Nanobody design against a betaproteobacterial ribosomal subunit interface protein

The site on this ribosomal subunit interface protein from Betaproteobacteria posed a problem of mixed chemistry. Its helices displayed nonpolar and small residues (C23, F26, G27, A82, V85) beside charged ones (R22, D86, E93), so a nanobody had to cover a greasy surface while accommodating charges of both signs. All structures and binding outcomes here were computed, not measured.

Target sequence: MKIDIRSQGITVSDDLREHIERCVNFGLDWAEHDVDRIVVSLSDINGPRGGNDKRCHLRIPLSRMRDVVIEEVACDLQAAIAHAVDRAAGSLERSLSRQREFGPTPVFSAEE

Starting nanobody: EVQLVESGGGLVQAGGSLRLSCVASGISSISPWMAWYRQPPGNERDWVATIIDGSTFYADSVKGRFTVSRDNAKNTLYLQMNSLEPEDTATYYCWDVRRRIWGQGTLVTVSS

The predicted pose of the binder on its target:
């Protein structure tokens, strides 16, 4: 799957890019056949007005379901990214599991 | 069945140390992305620390005092807690981010 990183007011260093890639790889690689692209948008909420809060907006476009959209705000951007991916994985798993797991055999050989 | 079992909790004086363990069973290896959470009495479950492969991240309230680590040969996640404060009193849970499995919890009580 491809990772599209966008930023406003934040420099995306090699270290930050590597962190995003590791989070996506370890958190979402299980869904690589269902997800073509992940959009990670990073911004400095306070901008020139001061403060230290950072925003991570994560969007997973899906072809047959509503997109997964997660937003995290934290002082530690890398922690916000990790937590956003964790939450996105949970939302995605629930959506895909409903599609896959409850196909024609949710009761299997039991009695339906 | 995959299970996570925490241990090492107990009663400790303020300023003391404890080491928590989380042992995974029913799987060949723990996930690259594991985390520790805690639930203070009467409160919501709060994030404490995360390990993603070799990288570690901590909540501000525990940074410098707590250390998360892993032993892949033993399928075990650790949380070393130093300089404990009464505010650290909580039930501590390990969390497998990819499998979305909580441990059963281990109680830590820090007396003043």

Numbering is sequential along each chain, with no antibody scheme applied. Mutations always refer to the binder, and each design was built on the current lead, initially the starting nanobody.

The first design changed R to Y at position 98 in CDR3, where arginine grazed the target's F26, D29 and W30. Predicted binding was about level with the current lead, which stayed. Tyrosine only brushed F26, so neither residue seemed to contribute much.

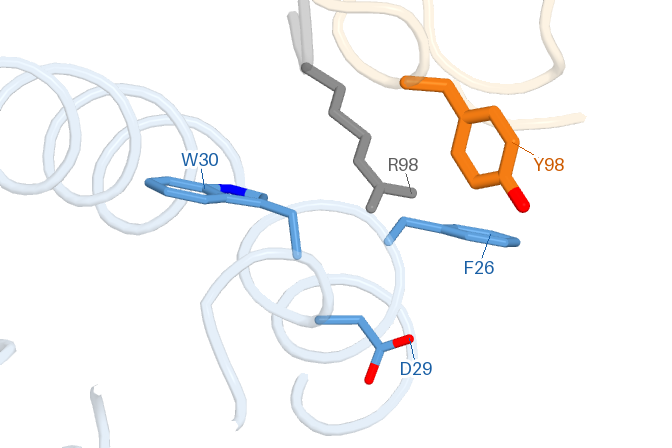
R to Y at position 98 near target F26, D29 and W30, with the old side chain gray, the new one orange and target residues blue. Dashes in these pictures mark polar contacts in a single prediction; the text counts only contacts that most of the models share.

Next came D to N at position 53 in CDR2. Aspartate lay against target R22 and F26 and formed a salt bridge with R22. In silico, affinity hardly changed, and the mutation was not kept. Asparagine barely reached R22, and binder W33 lost contact with target D86, so the salt bridge appeared dispensable in this background.

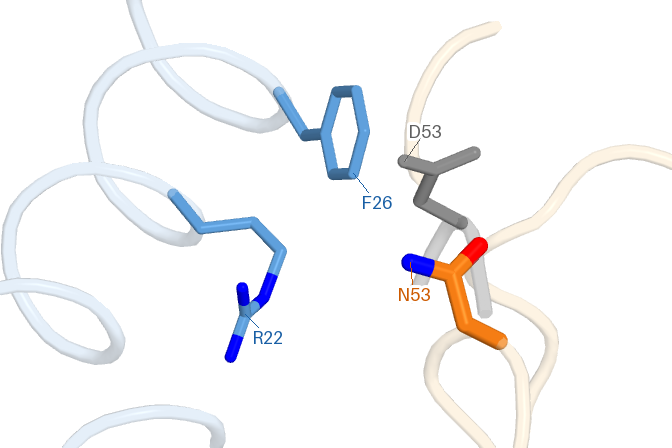
D to N at position 53, with target R22 and F26.

W to R at position 33 replaced a CDR1 tryptophan that covered target C23, F26, G27, A82, V85 and D86. After this mutation, predicted affinity was far lower. No reliable binding pose emerged, probably because a flexible, charged chain suited this largely nonpolar patch poorly.

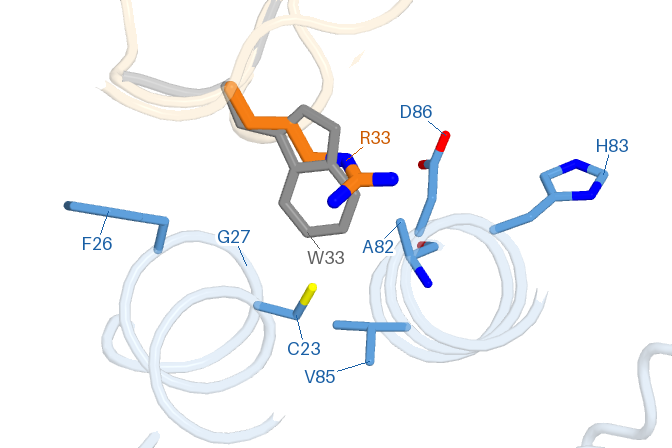
W to R at position 33, laid onto the earlier pose near target C23, F26 and D86.

One design combined W to Y at position 33, D to E at position 53 and V to H at position 97. The old residues touched the target's nonpolar patch, R22 and F26, and D86, respectively. The prediction was a regression from the current lead. The pose was uncertain, and no single mutation could be blamed.

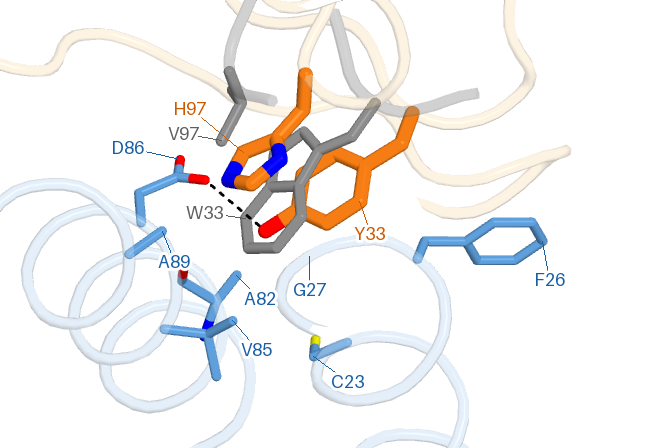
W to Y at position 33 and V to H at position 97, with target F26, A82 and D86.

W to F at position 33 again replaced the tryptophan spanning the target from C23 to D86. In silico, affinity rose sharply, and this became the current lead. Phenylalanine retained C23, F26 and G27, while binder I52 gained target C23 and binder K63 formed a salt bridge with target D76. The smaller ring may have let the surrounding surfaces settle closer.

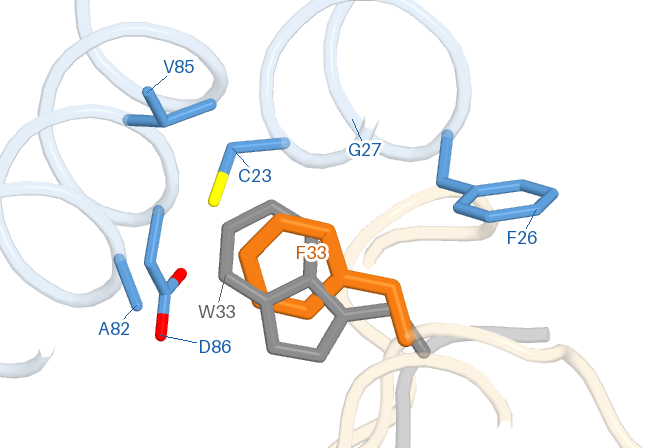
W to F at position 33, with target C23, F26, G27 and D86.

R to M at position 100 in CDR3 removed an arginine that rested on target A89 and E93 and paired with the charge of E93. Afterward, predicted affinity was much lower. The nanobody adopted a different pose, with methionine on target H19 and C23, suggesting that the positive charge had helped orient it.

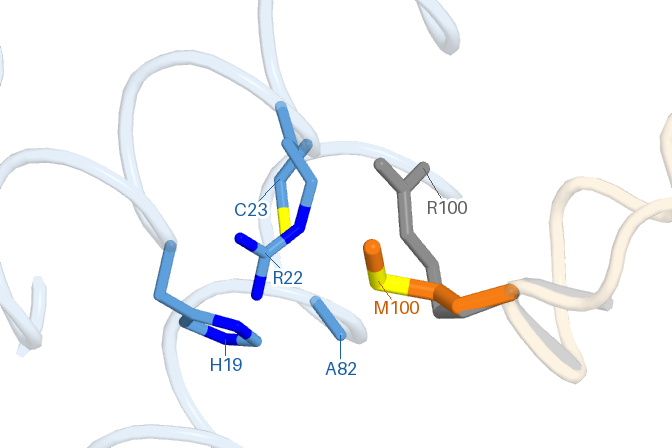
R to M at position 100 near target H19 and C23, with the old binder laid onto the new pose.

P to Y at position 32, D to I at position 53 and R to Y at position 100 were made together. Proline touched target F26, while aspartate and arginine formed salt bridges with R22 and E93. The model showed a large regression, with no dependable pose. Lost charge pairs or added bulk could have been responsible.

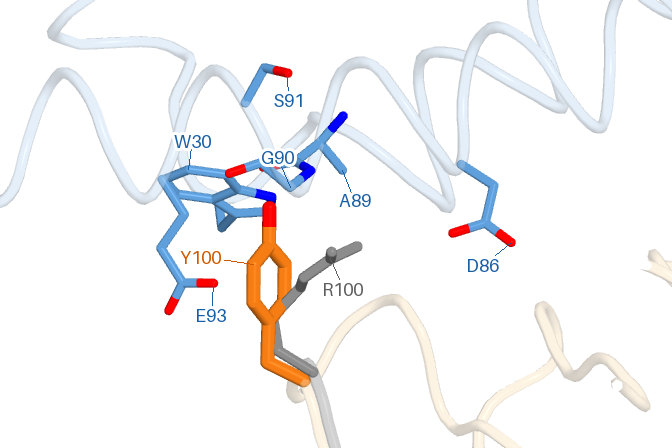
R to Y at position 100, laid onto the earlier pose near target W30, A89 and E93.

Y to L at position 58 altered a CDR2 residue that scarcely met target A79. In silico, affinity stayed about the same, and the current lead stood. Leucine was equally peripheral, and the loss of binder R100's contact with target A89 had no evident cost.

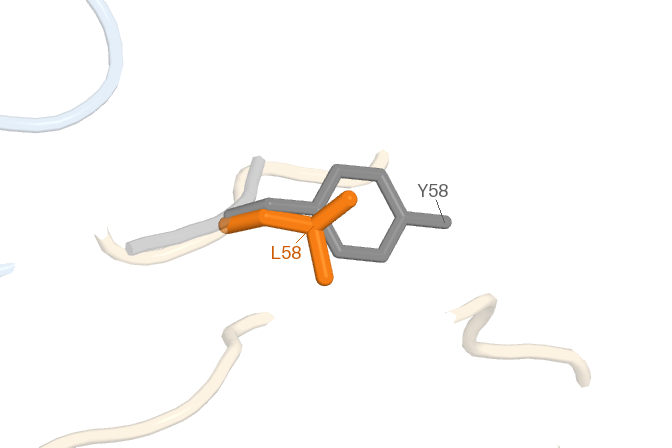
Y to L at position 58, with no target residue close enough to draw.

R to K at position 100 exchanged the arginine on target A89 and E93 for another cation. After the exchange, predicted affinity was higher, making this the current lead. Lysine lay against target W30 and E93 without a salt bridge, and binder F33 gained target D86. It plausibly kept favorable charge near E93 while its aliphatic stem fitted against W30.

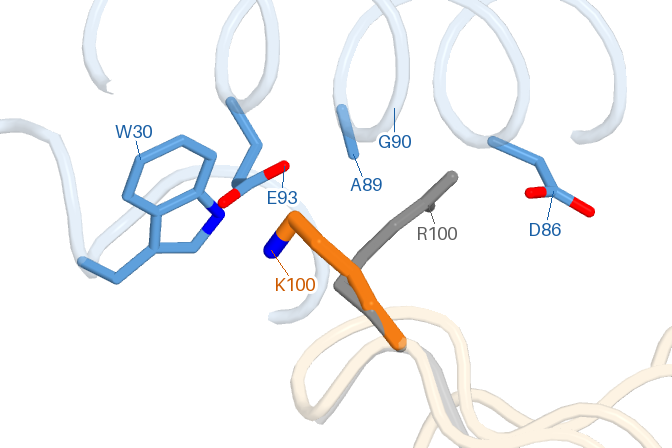
R to K at position 100, with target W30, A89 and E93.

F to W at position 33 replaced the phenylalanine now touching target C23, F26, G27, V85 and D86. The predicted result was a large regression from the current lead. Tryptophan added target A82 and binder K100 gained A89, but binder I52, F57 and K100 lost target C23, A82 and W30, respectively. The larger ring seemed to gain reach at its neighbors' expense.

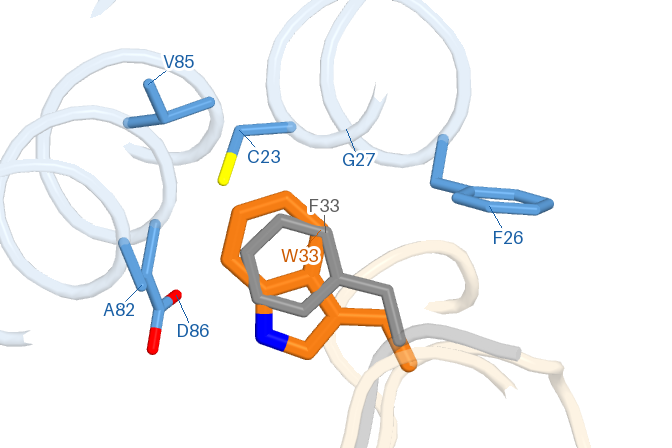
F to W at position 33, with target C23, F26, A82 and V85.

The next design carried P to A at position 32, D to E at position 53 and R to P at position 98. Proline touched target F26, aspartate met F26 and paired with R22, and arginine now paired with D29 and lay on W30. In silico, affinity increased, and all three mutations entered the current lead. Alanine and glutamate preserved their predecessors' contacts, while the new proline only skimmed F26, G27 and W30. Binder F33 gained target A82, and binder D60 lost a hydrogen bond to the backbone of target C75. These contacts did not clearly explain the gain, and no mutation could be credited alone.

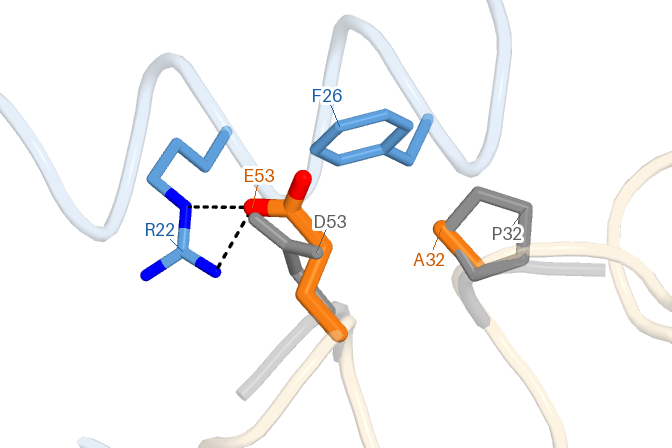
D to E at position 53 and P to A at position 32, with target R22 and F26.

A to V at position 32, E to D at position 53 and F to H at position 57 followed. Alanine touched target F26, glutamate engaged R22 and F26, and phenylalanine in CDR2 covered H19, Q78 and A79. After these mutations, predicted affinity was lower. The new residues kept the same neighbors, but the salt bridge to R22 disappeared, as did binder I52's backbone hydrogen bond to it. A looser hold on R22 was one possible cause, though no mutation was isolated.

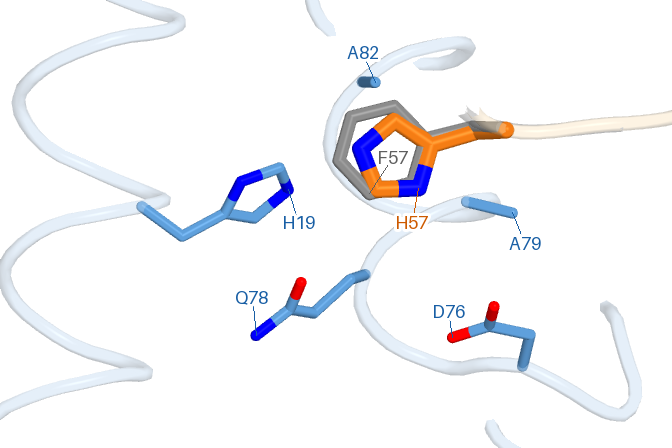
F to H at position 57, with target H19, Q78 and A79.

F to Y at position 57 added a hydroxyl to the ring on target H19, Q78 and A79. The prediction showed essentially no change, and phenylalanine was retained. Tyrosine hydrogen-bonded to H19 and also reached A82, but the bond may merely have replaced one to water.

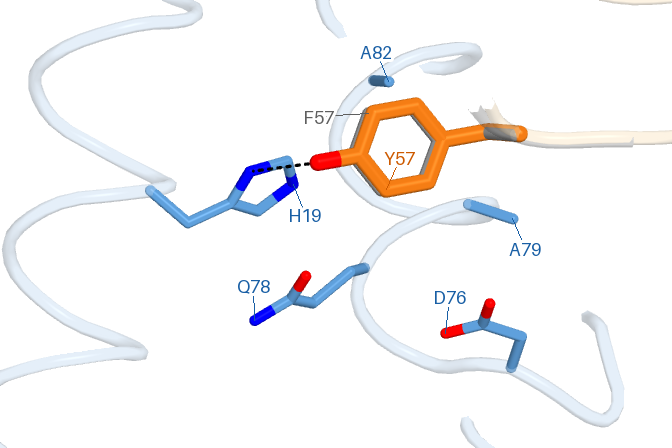
F to Y at position 57, with target H19, Q78, A79 and A82.

E to A at position 53 removed the glutamate that paired with target R22 and rested on F26. In silico, affinity fell. Alanine barely reached either residue. Since asparagine had been tolerated earlier, the cost may have reflected lost size or a changed background as well as lost charge.

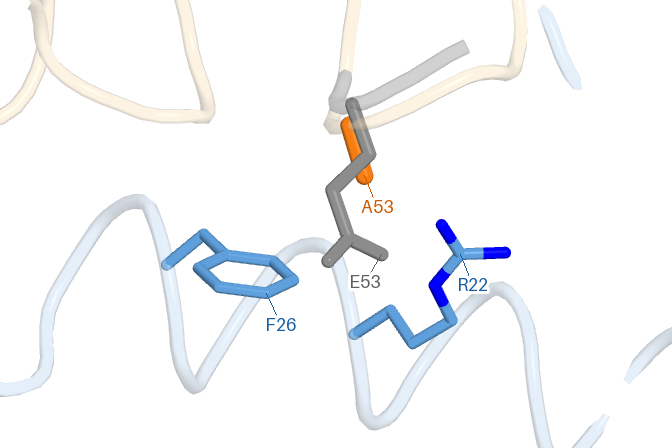
E to A at position 53, with target R22 and F26.

S to Q at position 55 lengthened a CDR2 side chain that just brushed target R22. Afterward, predicted affinity was about the same, and serine stayed. Glutamine hydrogen-bonded to R22, perhaps gaining too little to offset immobilizing a flexible chain.

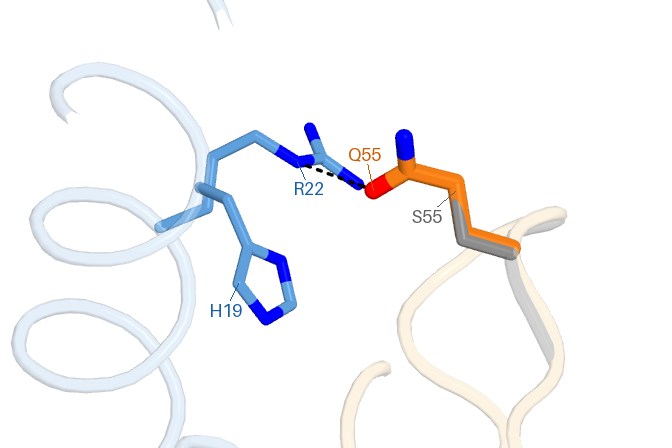
S to Q at position 55, with target H19 and R22.

F to I at position 33 replaced the ring covering target C23, F26, G27, A82, V85 and D86. The computed outcome was a severe regression, without a credible pose. Hydrophobicity alone seemed insufficient, as a branched chain probably could not lie flat like the ring.

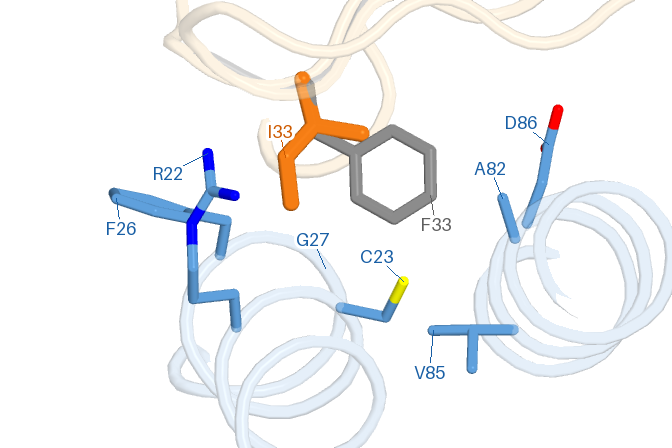
F to I at position 33, laid onto the earlier pose near target C23, F26 and V85.

V to Y at position 97 enlarged a CDR3 residue that sat against target D86. In silico, affinity dropped steeply. No trustworthy pose was found, possibly because tyrosine crowded the helix.

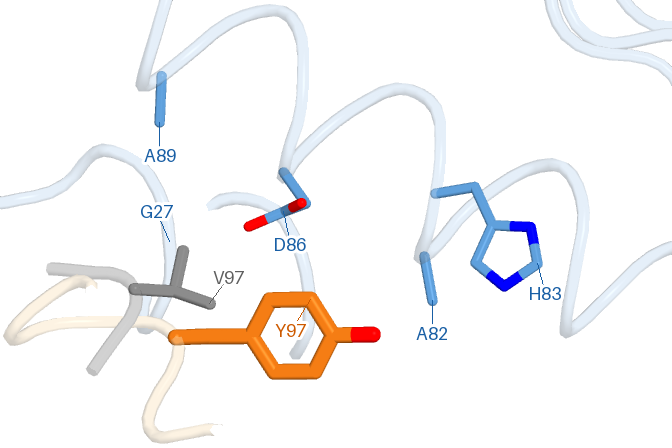
V to Y at position 97, laid onto the earlier pose near target H83, D86 and A89.

The best design overall carried A32, F33, E53, P98 and K100. It was predicted to bind far better than the starting nanobody, with a confidently modelled interface.

Final nanobody: EVQLVESGGGLVQAGGSLRLSCVASGISSISAFMAWYRQPPGNERDWVATIIEGSTFYADSVKGRFTVSRDNAKNTLYLQMNSLEPEDTATYYCWDVPRKIWGQGTLVTVSS

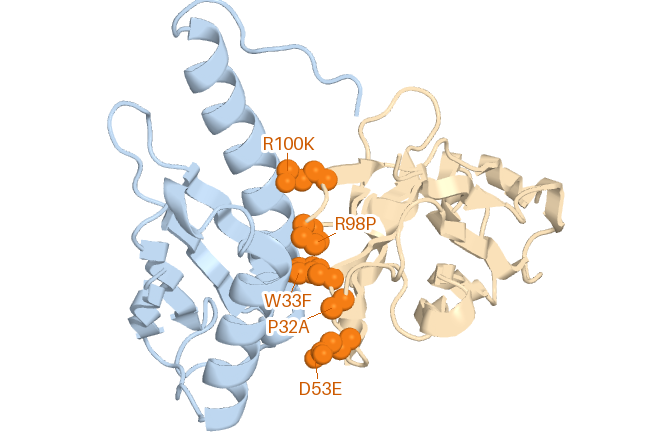
The final complex, with the target pale blue, the binder pale orange and side chains that differ from the start as orange spheres.

The predictions favored, above all, a medium-sized aromatic ring at binder position 33, over the target patch around C23, F26 and G27. Phenylalanine clearly beat tryptophan, while arginine and isoleucine fared poorly. They also favored a cation at position 100, preferably lysine, beside target W30 and E93, glutamate over alanine at position 53 facing R22, and compact valine at position 97 against D86. Binder F57 or Y57 served equally over target H19, Q78 and A79.

Unmutated binder residues completed the modelled interface: Y37 and W95 hydrogen-bonded to target D86, W47 lay on H83, I52 held R22, C23 and F26, and K63 paired with D76. The predictions argued against bulk at position 97 and a neutral chain at position 100, and gave little reward for extra hydrogen bonds from positions 55 and 57.